Substitutions in a nanobody against 5-hydroxyisourate hydrolase

The target, 5-hydroxyisourate hydrolase: MNTLSSHVLDTTAGAPASGIAITLTSPNGKRYEGETDEDGRCKTWGVERLAAGTYSLRFHCEEYLLFHHGKSFYPFVDIHFILEEDGGHYHVPLLISPFGFSSYRGS

The starting nanobody, numbered sequentially along its chain: EVQLVESGGGLVQTGDSLRLSCAASGSDISLDNVAWFRQAPGKQRELVARVVSEDSFEYADFAKVRFTISRDTAKQTVYLQMSSLRPEDTAVYYCAVEDEIRLYWGQGTQVTVSS

Predicted starting complex, target first:
Amino acid sequence: MNTLSSHVLDTTAGAPASGIAITLTSPNGKRYEGETDEDGRCKTWGVERLAAGTYSLRFHCEEYLLFHHGKSFYPFVDIHFILEEDGGHYHVPLLISPFGFSSYRGS
Amino acid sequence: EVQLVESGGGLVQTGDSLRLSCAASGSDISLDNVAWFRQAPGKQRELVARVVSEDSFEYADFAKVRFTISRDTAKQTVYLQMSSLRPEDTAVYYCAVEDEIRLYWGQGTQVTVSS
């Protein structure tokens, strides 16, 4: 069984992006909700452990980008990724700006 | 639960002035991080004016001469004074306030500027 965290960094501001709602979608379509804290981190989803399979995180970043930067090319950003059987802890961060983003598997 | 309610919009003619109000209700919130946005038909929301600090403001190019953002903490209200209105200012105007990590948006108020 696996655990999951995320971190949103605002690369335009050079600072964590707080208050970003994130929707975790499990392989069977069930949805869980998280939100980034003051440090831009999200560690809890209302579910303790995650089975293997294909997941997605939807980062609801539009309002954050509009408020902080006056514009956003993105209504949201979806990142799809695979959790393996007994893979342990996964960290899937998002680096975001009004017209660009990056994601990777972190630690 | 904080709610933001905009008012003061309406139908006006080119050259008119309007003052929009945005009242916060529920709990008092900090008005240090406030902004006005607008959304014209078929366009994305765009910044109109923002408070950067107590005496520092950011305005979109179209607004920097004609519009003024202000706030009244005692009344928990944010204002946008608009003058010399043009048809291209026709839009739904939204206020937004960030208090700690919470970002609040109002429902919007329609401003329509006729020729």
């Amino acid at each position: 069984m696996n655990t999951l965290s995320s971190h949103v960094l605002d690369t335009t501001a050079g600072a964590p992006a707080s208050g970003i709602a994130i929707t975790l979608t499990s392989p069977n379509g069930k949805r869980y909700e998280g939100e980034t804290d003051e440090d831009g981190r999200c560690k809890t989803w209302g579910v303790e452990r995650l089975a293997a399979g294909t997941y997605s995180l939807r980062f609801h970043c539009e309002e954050y980008l509009l408020f902080h930067h006056g514009k956003s090319f993105y209504p949201f950003v979806d990142i799809h990724f695979i959790l393996e059987e007994d893979g342990g802890h996964y960290h899937v961060p998002l680096l975001i700006s009004p017209f660009g983003f990056s994601s990777y598997r972190g630690s | 639960e904080v709610q933001l309610v905009e008012s003061g919009g309406g139908l006006v003619q080119t050259g008119d002035s309007l003052r929009l109000s945005c009242a916060a209700s529920g709990s008092d919130i900090s008005l240090d991080n406030v902004a006005w946005f607008r959304q014209a038909p078929g366009k994305q929301r765009e910044l109109v004016a923002r408070v950067v600090s107590e005496d520092s403001f950011e305005y979109a190019d179209f607004a920097k001469v004609r519009f003024t953002i202000s706030r009244d903490t005692a009344k928990q209200t944010v204002y946008l004074q608009m003058s010399s209105l043009r048809p291209e200012d026709t839009a739904v105007y939204y206020c937004a306030v960030e208090d700690e990590i919470r970002l609040y948006w109002g429902q919007g108020t329609q401003v329509t500027v006729s020729s």

The structures and binding effects here are computed predictions, plausible but unmeasured.

Binding-wise, the Ala96Trp/Val97Phe/Arg102Phe variant is predicted to be severely impaired. In the starting CDR3, Ala96 rests against target Phe67, Val97 grazes it, and Arg102 forms a salt bridge with target Glu35. The variant has no reliable pose. Crowding around Phe67 and the loss of the charge pair are both possible causes. The starting sequence remains the working design.

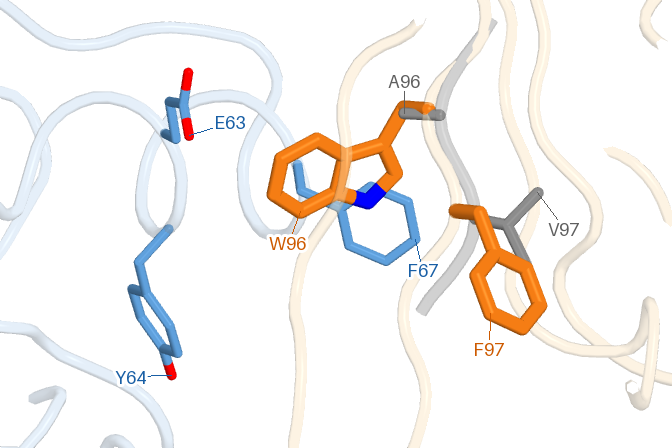
Ala96Trp/Val97Phe overlaid on the earlier pose near target Glu63, Tyr64 and Phe67, with old side chains gray, new ones orange and target residues blue. Only one of the repeated predictions is pictured each time, with dashes for its possible hydrogen bonds; the discussion ignores those that don't recur across predictions.

If the binder takes on Ser30Thr/Ser53Asn/Leu103Ile, its engagement with the target will likely be enhanced. Positions 30 (CDR1) and 53 (CDR2) make no lasting contact before or after. In CDR3, Leu103 touches target Glu63 and Phe67, whereas Ile103 keeps only Phe67. Binder Ile101 gains target Gly19, while framework Arg45 loses its salt bridge to Glu63 and its contact with Leu66. The β-branched isoleucine may settle the loop differently, though its effect is not isolated. This becomes the working design.

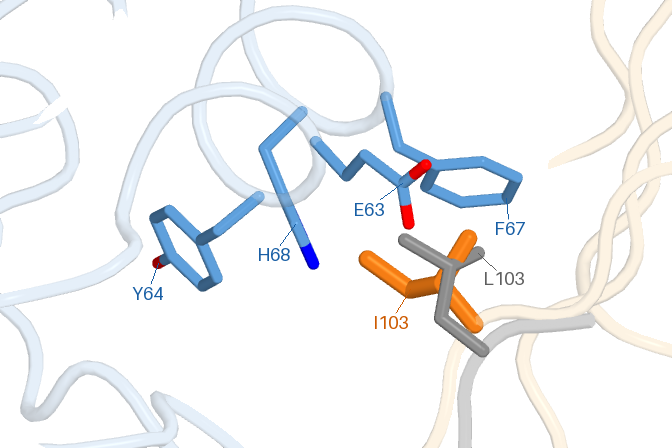
Leu103Ile beside target Glu63, Tyr64, Phe67 and His68.

What Arg50Asp/Ala96Met/Ile101His does, in the model, is sharply reduce binding. Arg50 in CDR2 hydrogen-bonds to the backbone of target Phe67 and His68, Ala96 meets Phe67, and Ile101 lies across target Ser18, Gly19 and Glu38. No dependable complex emerges after the change. Aspartate cannot donate arginine's hydrogen bonds, but the two other substitutions could matter as much. The variant is dropped.

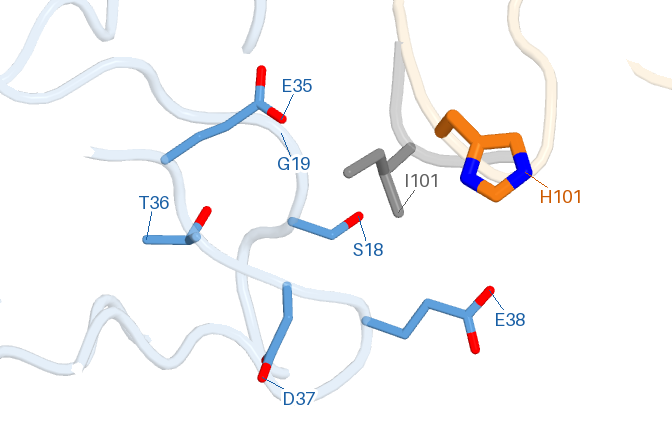
Ile101His overlaid on the earlier pose near target Ser18, Gly19 and Glu38.

The Ala35Phe/Arg102Asn/Ile103Tyr change is predicted to hurt binding badly. Ala35 in CDR1 brushes target Phe67, Ile103 sits against it, and Arg102 pairs with target Glu35. The variant's placement is uncertain. Adding two aromatic rings beside Phe67 may overfill the space, and asparagine gives up the charge pairing. None of these is kept.

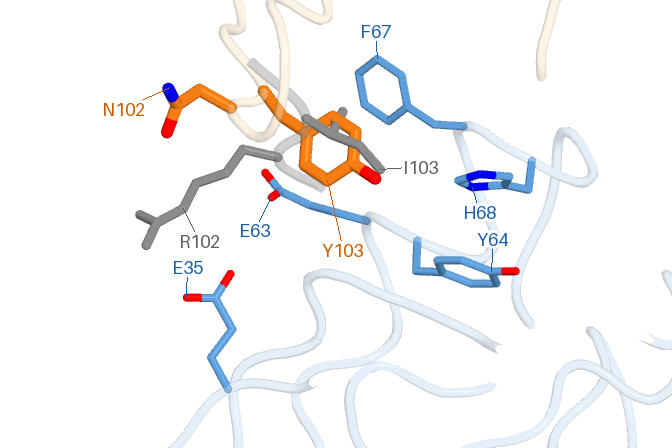
Ile103Tyr and Arg102Asn with target Glu35, Glu63, Phe67 and His68.

Computed for Asp28Thr/Arg102His: tighter binding to the target. Position 28 in CDR1 has no persistent contact as either residue. At 102, the salt bridge to target Glu35, a strand residue, becomes a hydrogen bond from histidine. The shorter, less flexible side chain may cost less to hold in place, although removing the charge at 28 could also contribute. Both substitutions enter the working design.

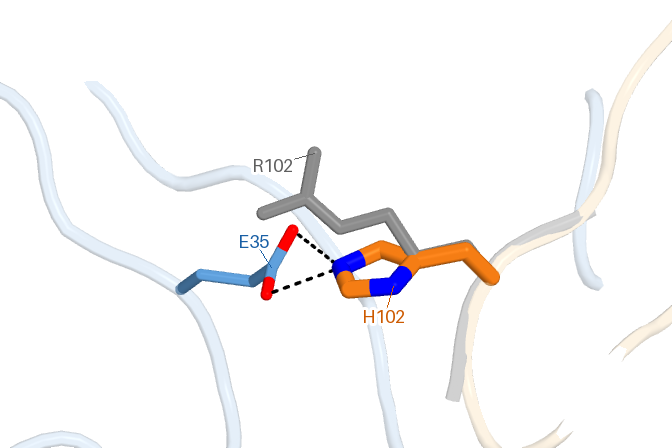
Arg102His next to target Glu35.

Swap in Val34Ala/Glu98Lys/Glu100Gly and the binder is expected to bind about as well as the working design. Position 34 in CDR1 only skims target Phe67 either way, and position 100 in CDR3 makes no stable contact. Lys98, also in CDR3, retains the glutamate's contact with Phe67 and hydrogen bond to target His68, and now leans on His68 too. Framework Trp105 loses target Leu66, so gain and loss may cancel. The working design stands.

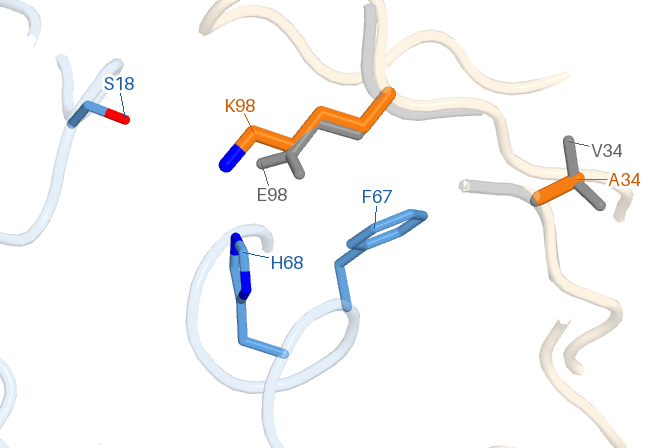
Glu98Lys and Val34Ala near target Ser18, Phe67 and His68.

For binding, the Thr30Ser/Asn33Gln/His102Arg variant is predicted to be a step down. Position 30 stays out of contact, and Gln33 in CDR1 meets target Phe67 as Asn33 does. Arg102 restores the salt bridge to target Glu35 in place of histidine's hydrogen bond. The decline fits a preference for histidine here, and suggests that a salt bridge need not beat a hydrogen bond. The variant is set aside.

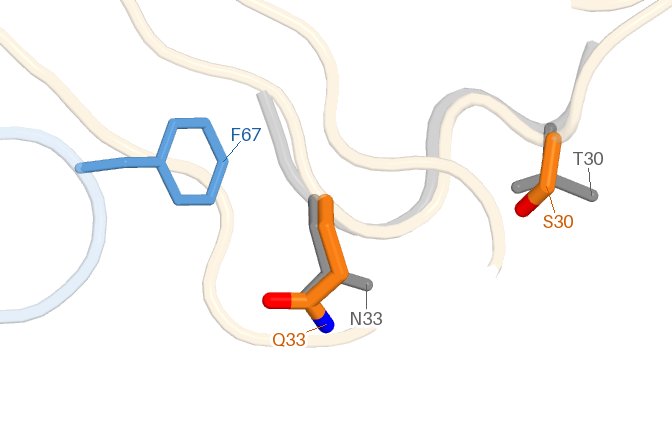
Asn33Gln and Thr30Ser with target Phe67.

With Asn33Asp/Val34Ile/Ala35Ile, engagement with the target will likely be greatly impaired. Of these CDR1 residues, Asn33 lies against target Phe67 and the other two are at the edge of contact with it. The variant finds no convincing pose. A charge beside the nonpolar ring, or extra bulk at 34 and 35, could be responsible. The working design is unchanged.

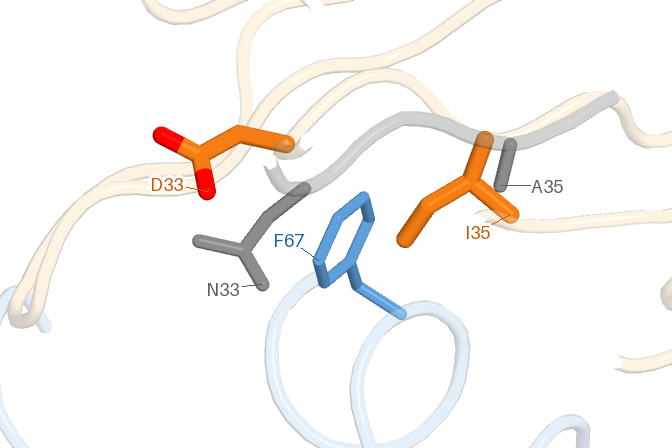
Ala35Ile and Asn33Asp overlaid on the earlier pose at target Phe67.

The modelled effect of Arg50Glu/Ala96Glu is to reduce binding drastically. Arg50 bonds to the backbone of target Phe67 and His68, and Ala96 touches the Phe67 side chain. With the glutamates, no pose can be trusted. Carboxylates are poor partners for both backbone carbonyls and a phenyl ring, so either substitution could be at fault. Neither is carried forward.

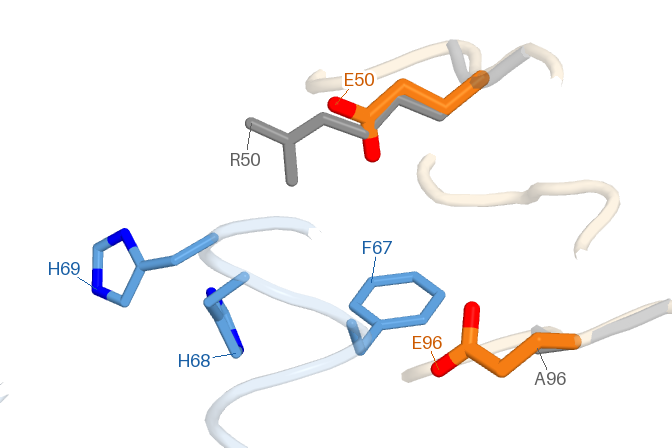
Arg50Glu/Ala96Glu overlaid on the earlier pose near target Phe67, His68 and His69.

The Asn33Phe/Ile103Tyr change hurts predicted binding heavily. Both original binder residues contact target Phe67, and their aromatic replacements yield no well-defined complex. Aromatic rings often stack favorably, but this one appears too closely surrounded to admit them. Tyr103 has now appeared twice with this result, never alone. The variant is discarded.

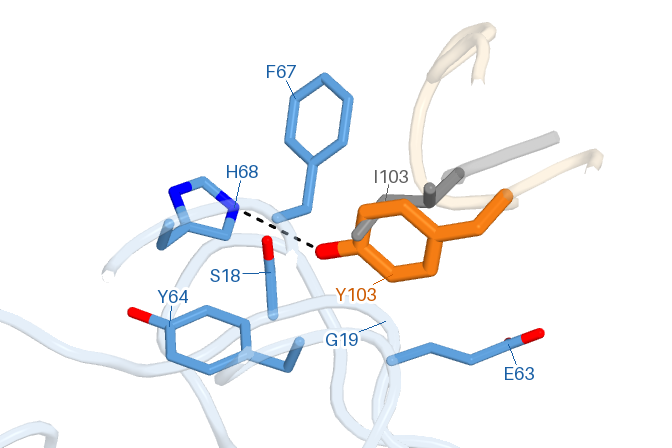
Ile103Tyr among target Glu63, Tyr64, Phe67 and His68.

Computed for Asn33Tyr/Ala35Ser/Arg50His: much weaker binding to the target. Asn33 and, more lightly, Ala35 touch target Phe67, while Arg50 reaches the backbone of Phe67 and His68. The variant cannot be placed with confidence. Tyrosine may be too large, serine adds polarity near the ring, and histidine probably lacks arginine's reach. The working design stays.

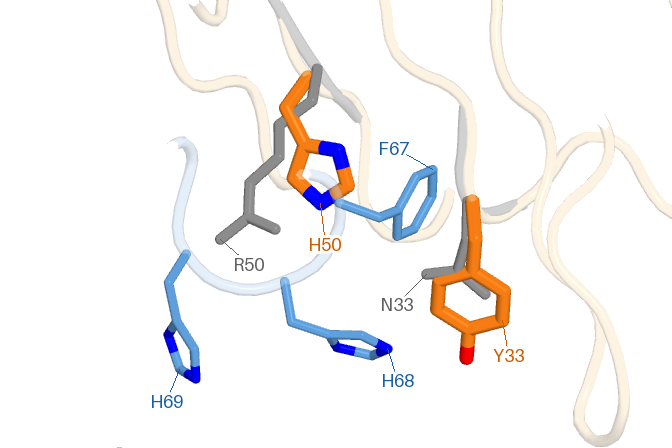
Arg50His and Asn33Tyr overlaid on the earlier pose near target Phe67, His68 and His69.

Swap in Ala96Trp/Ile101Ser and the nanobody ends up, by prediction, a far weaker binder. Ala96 abuts target Phe67, and Ile101 covers target Ser18, Gly19 and Glu38. No credible pose remains. Tryptophan may clash where a methyl group fits, while serine offers little of isoleucine's nonpolar surface. The pair is not kept.

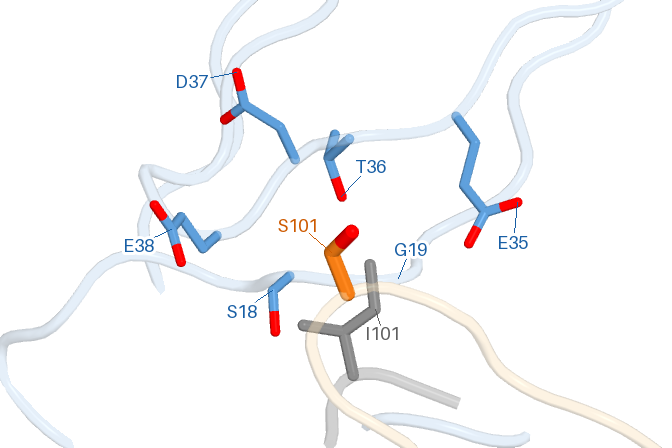
Ile101Ser near target Ser18, Gly19 and Glu38.

In binding terms, the Ile101Leu/Ile103Val variant is computed to be strongly impaired. Val103 still contacts target Phe67. Leu101, however, only grazes target Ser18, Gly19, Asp37 and Glu38, where isoleucine lies firmly on Ser18, Gly19 and Glu38. Leucine and isoleucine differ only in branching, so this patch seems sensitive to shape, though the smaller valine may share the cost. Both isoleucines stay.

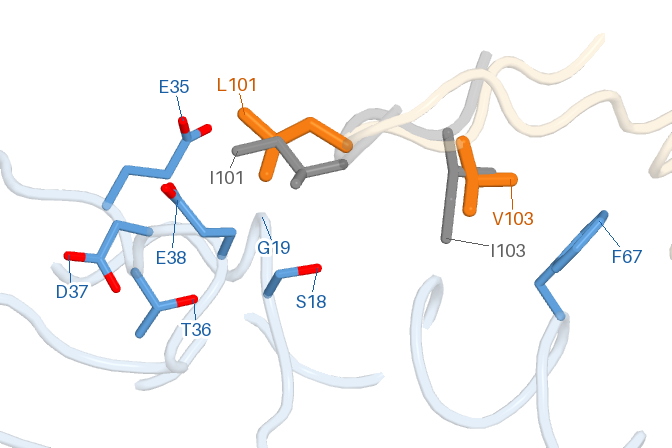
Ile101Leu/Ile103Val with target Ser18, Gly19, Asp37, Glu38 and Phe67.

If the binder takes on Asn33Glu/Ala35Trp, its hold on the target will likely be much weaker. Asn33 contacts target Phe67 and Ala35 just reaches it, whereas the variant has no settled position. Negative charge and added bulk again arrive together beside the ring, so their effects cannot be separated. The variant is dropped.

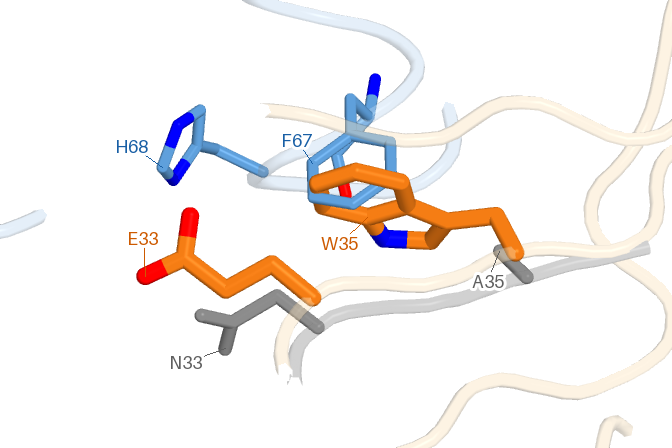
Asn33Glu/Ala35Trp overlaid on the earlier pose near target Phe67 and His68.

What Glu98Gln/Ile103Leu is predicted to do is cut binding steeply. Gln98 preserves the contact with target Phe67 and the hydrogen bond to His68. Leu103 regains target Glu63 alongside Phe67, and binder Ala35 closes in on Phe67. Elsewhere, Ile101 loses target Gly19 and His102 loses its hydrogen bond to Glu35. Gly19 contact appeared with Ile103 and goes with it here, suggesting that this residue helps position CDR3. The working design is retained.

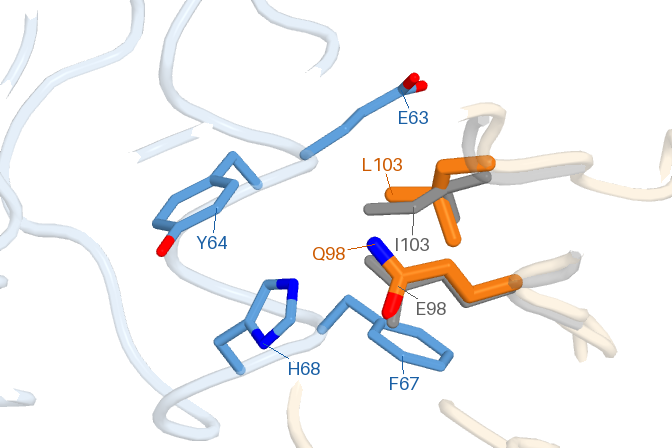
Ile103Leu and Glu98Gln beside target Glu63, Tyr64, Phe67 and His68.

The Val34Arg/Arg50Leu change is expected to hurt binding severely. Val34 is marginally in contact with target Phe67, and Arg50 hydrogen-bonds to the backbone of Phe67 and His68. The variant gives no reliable complex. Leucine's side chain cannot make those bonds, and arginine at 34, normally an inward-facing position, may disturb the nanobody's fold. Neither is adopted.

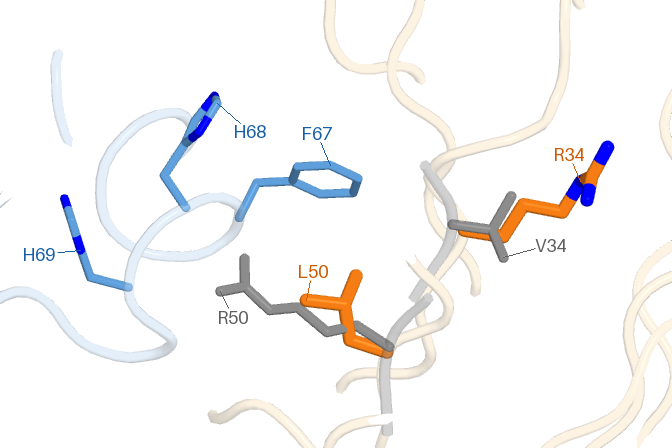
Arg50Leu and Val34Arg overlaid on the earlier pose near target Phe67, His68 and His69.

Computed for Asp32Asn/Glu98Lys/His102Arg: weaker binding to the target. Position 32 in CDR1 remains without regular contact. Lys98 lies against target Phe67 and His68 but lacks the hydrogen bond to His68, and Arg102 again pairs with target Glu35. Binder Ile101 gains a backbone hydrogen bond to Ser18 but loses Gly19, and binder Glu100 comes close to the like-charged target Glu38. That repulsion may contribute, and both returns to Arg102 now accompany a decline. The variant is set aside.

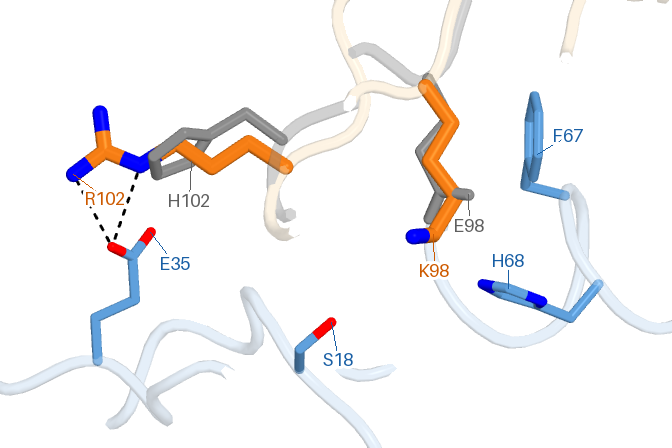
Glu98Lys/His102Arg with target Ser18, Glu35, Phe67 and His68.

Swap in Asn33Gln/Glu98Lys/Asp99His and the nanobody ends up a stronger binder in the model. Gln33 keeps the contact with target Phe67, and position 99 in CDR3 has no steady partner before or after. Lys98 retains glutamate's interactions, adds packing against His68, and hydrogen-bonds to target Ser18, linking the helix to a neighboring loop. Arg50 loses its backbone bonds to Phe67 and His68. The new link may explain the gain, but Lys98 and Gln33 each occur in earlier variants that do not improve, so context matters. This becomes the working design.

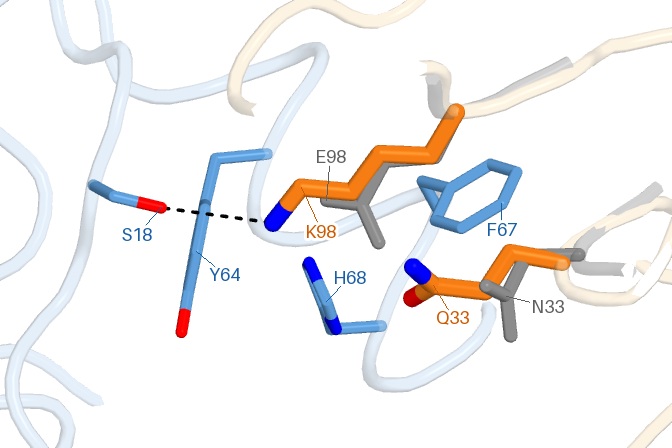
Glu98Lys and Asn33Gln near target Ser18, Tyr64, Phe67 and His68.

This design is the best overall, carrying Asp28Thr/Ser30Thr/Asn33Gln/Ser53Asn/Glu98Lys/Asp99His/Arg102His/Leu103Ile. It is predicted to bind far better than the start, with moderate confidence in the interface.

Its sequence: EVQLVESGGGLVQTGDSLRLSCAASGSTITLDQVAWFRQAPGKQRELVARVVNEDSFEYADFAKVRFTISRDTAKQTVYLQMSSLRPEDTAVYYCAVKHEIHIYWGQGTQVTVSS

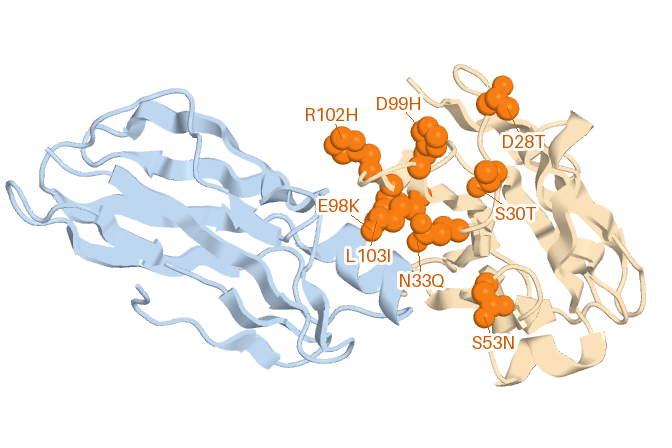
The whole final complex, with the target pale blue, the binder pale orange and side chains that differ from the start as orange spheres.

The predictions favor a close fit around target Phe67, formed by binder Gln33, Phe37, Ala96, Lys98 and Ile103. They favor a neutral amide at 33, alanine at 35 and 96, and isoleucine at 103. Framework residues extend the site: Phe37, Arg45 and Trp105 meet target Leu66, Trp105 hydrogen-bonds to Glu63, and Gln44 bonds to the backbone of Ser72. Away from the helix, the preference is for isoleucine at 101 over target Ser18, Gly19 and Glu38, histidine at 102 for Glu35, and a long donor such as lysine at 98 to reach both Ser18 and His68.

The predictions disfavor aromatic or acidic replacements at 33 and 96, bulk at 35, and even conservative changes to the two isoleucines. Every variant that replaces Arg50 also fares very poorly, although its backbone bonds are absent from the final model. All of these substitutions come in groups, so the preferences for individual positions remain inferences.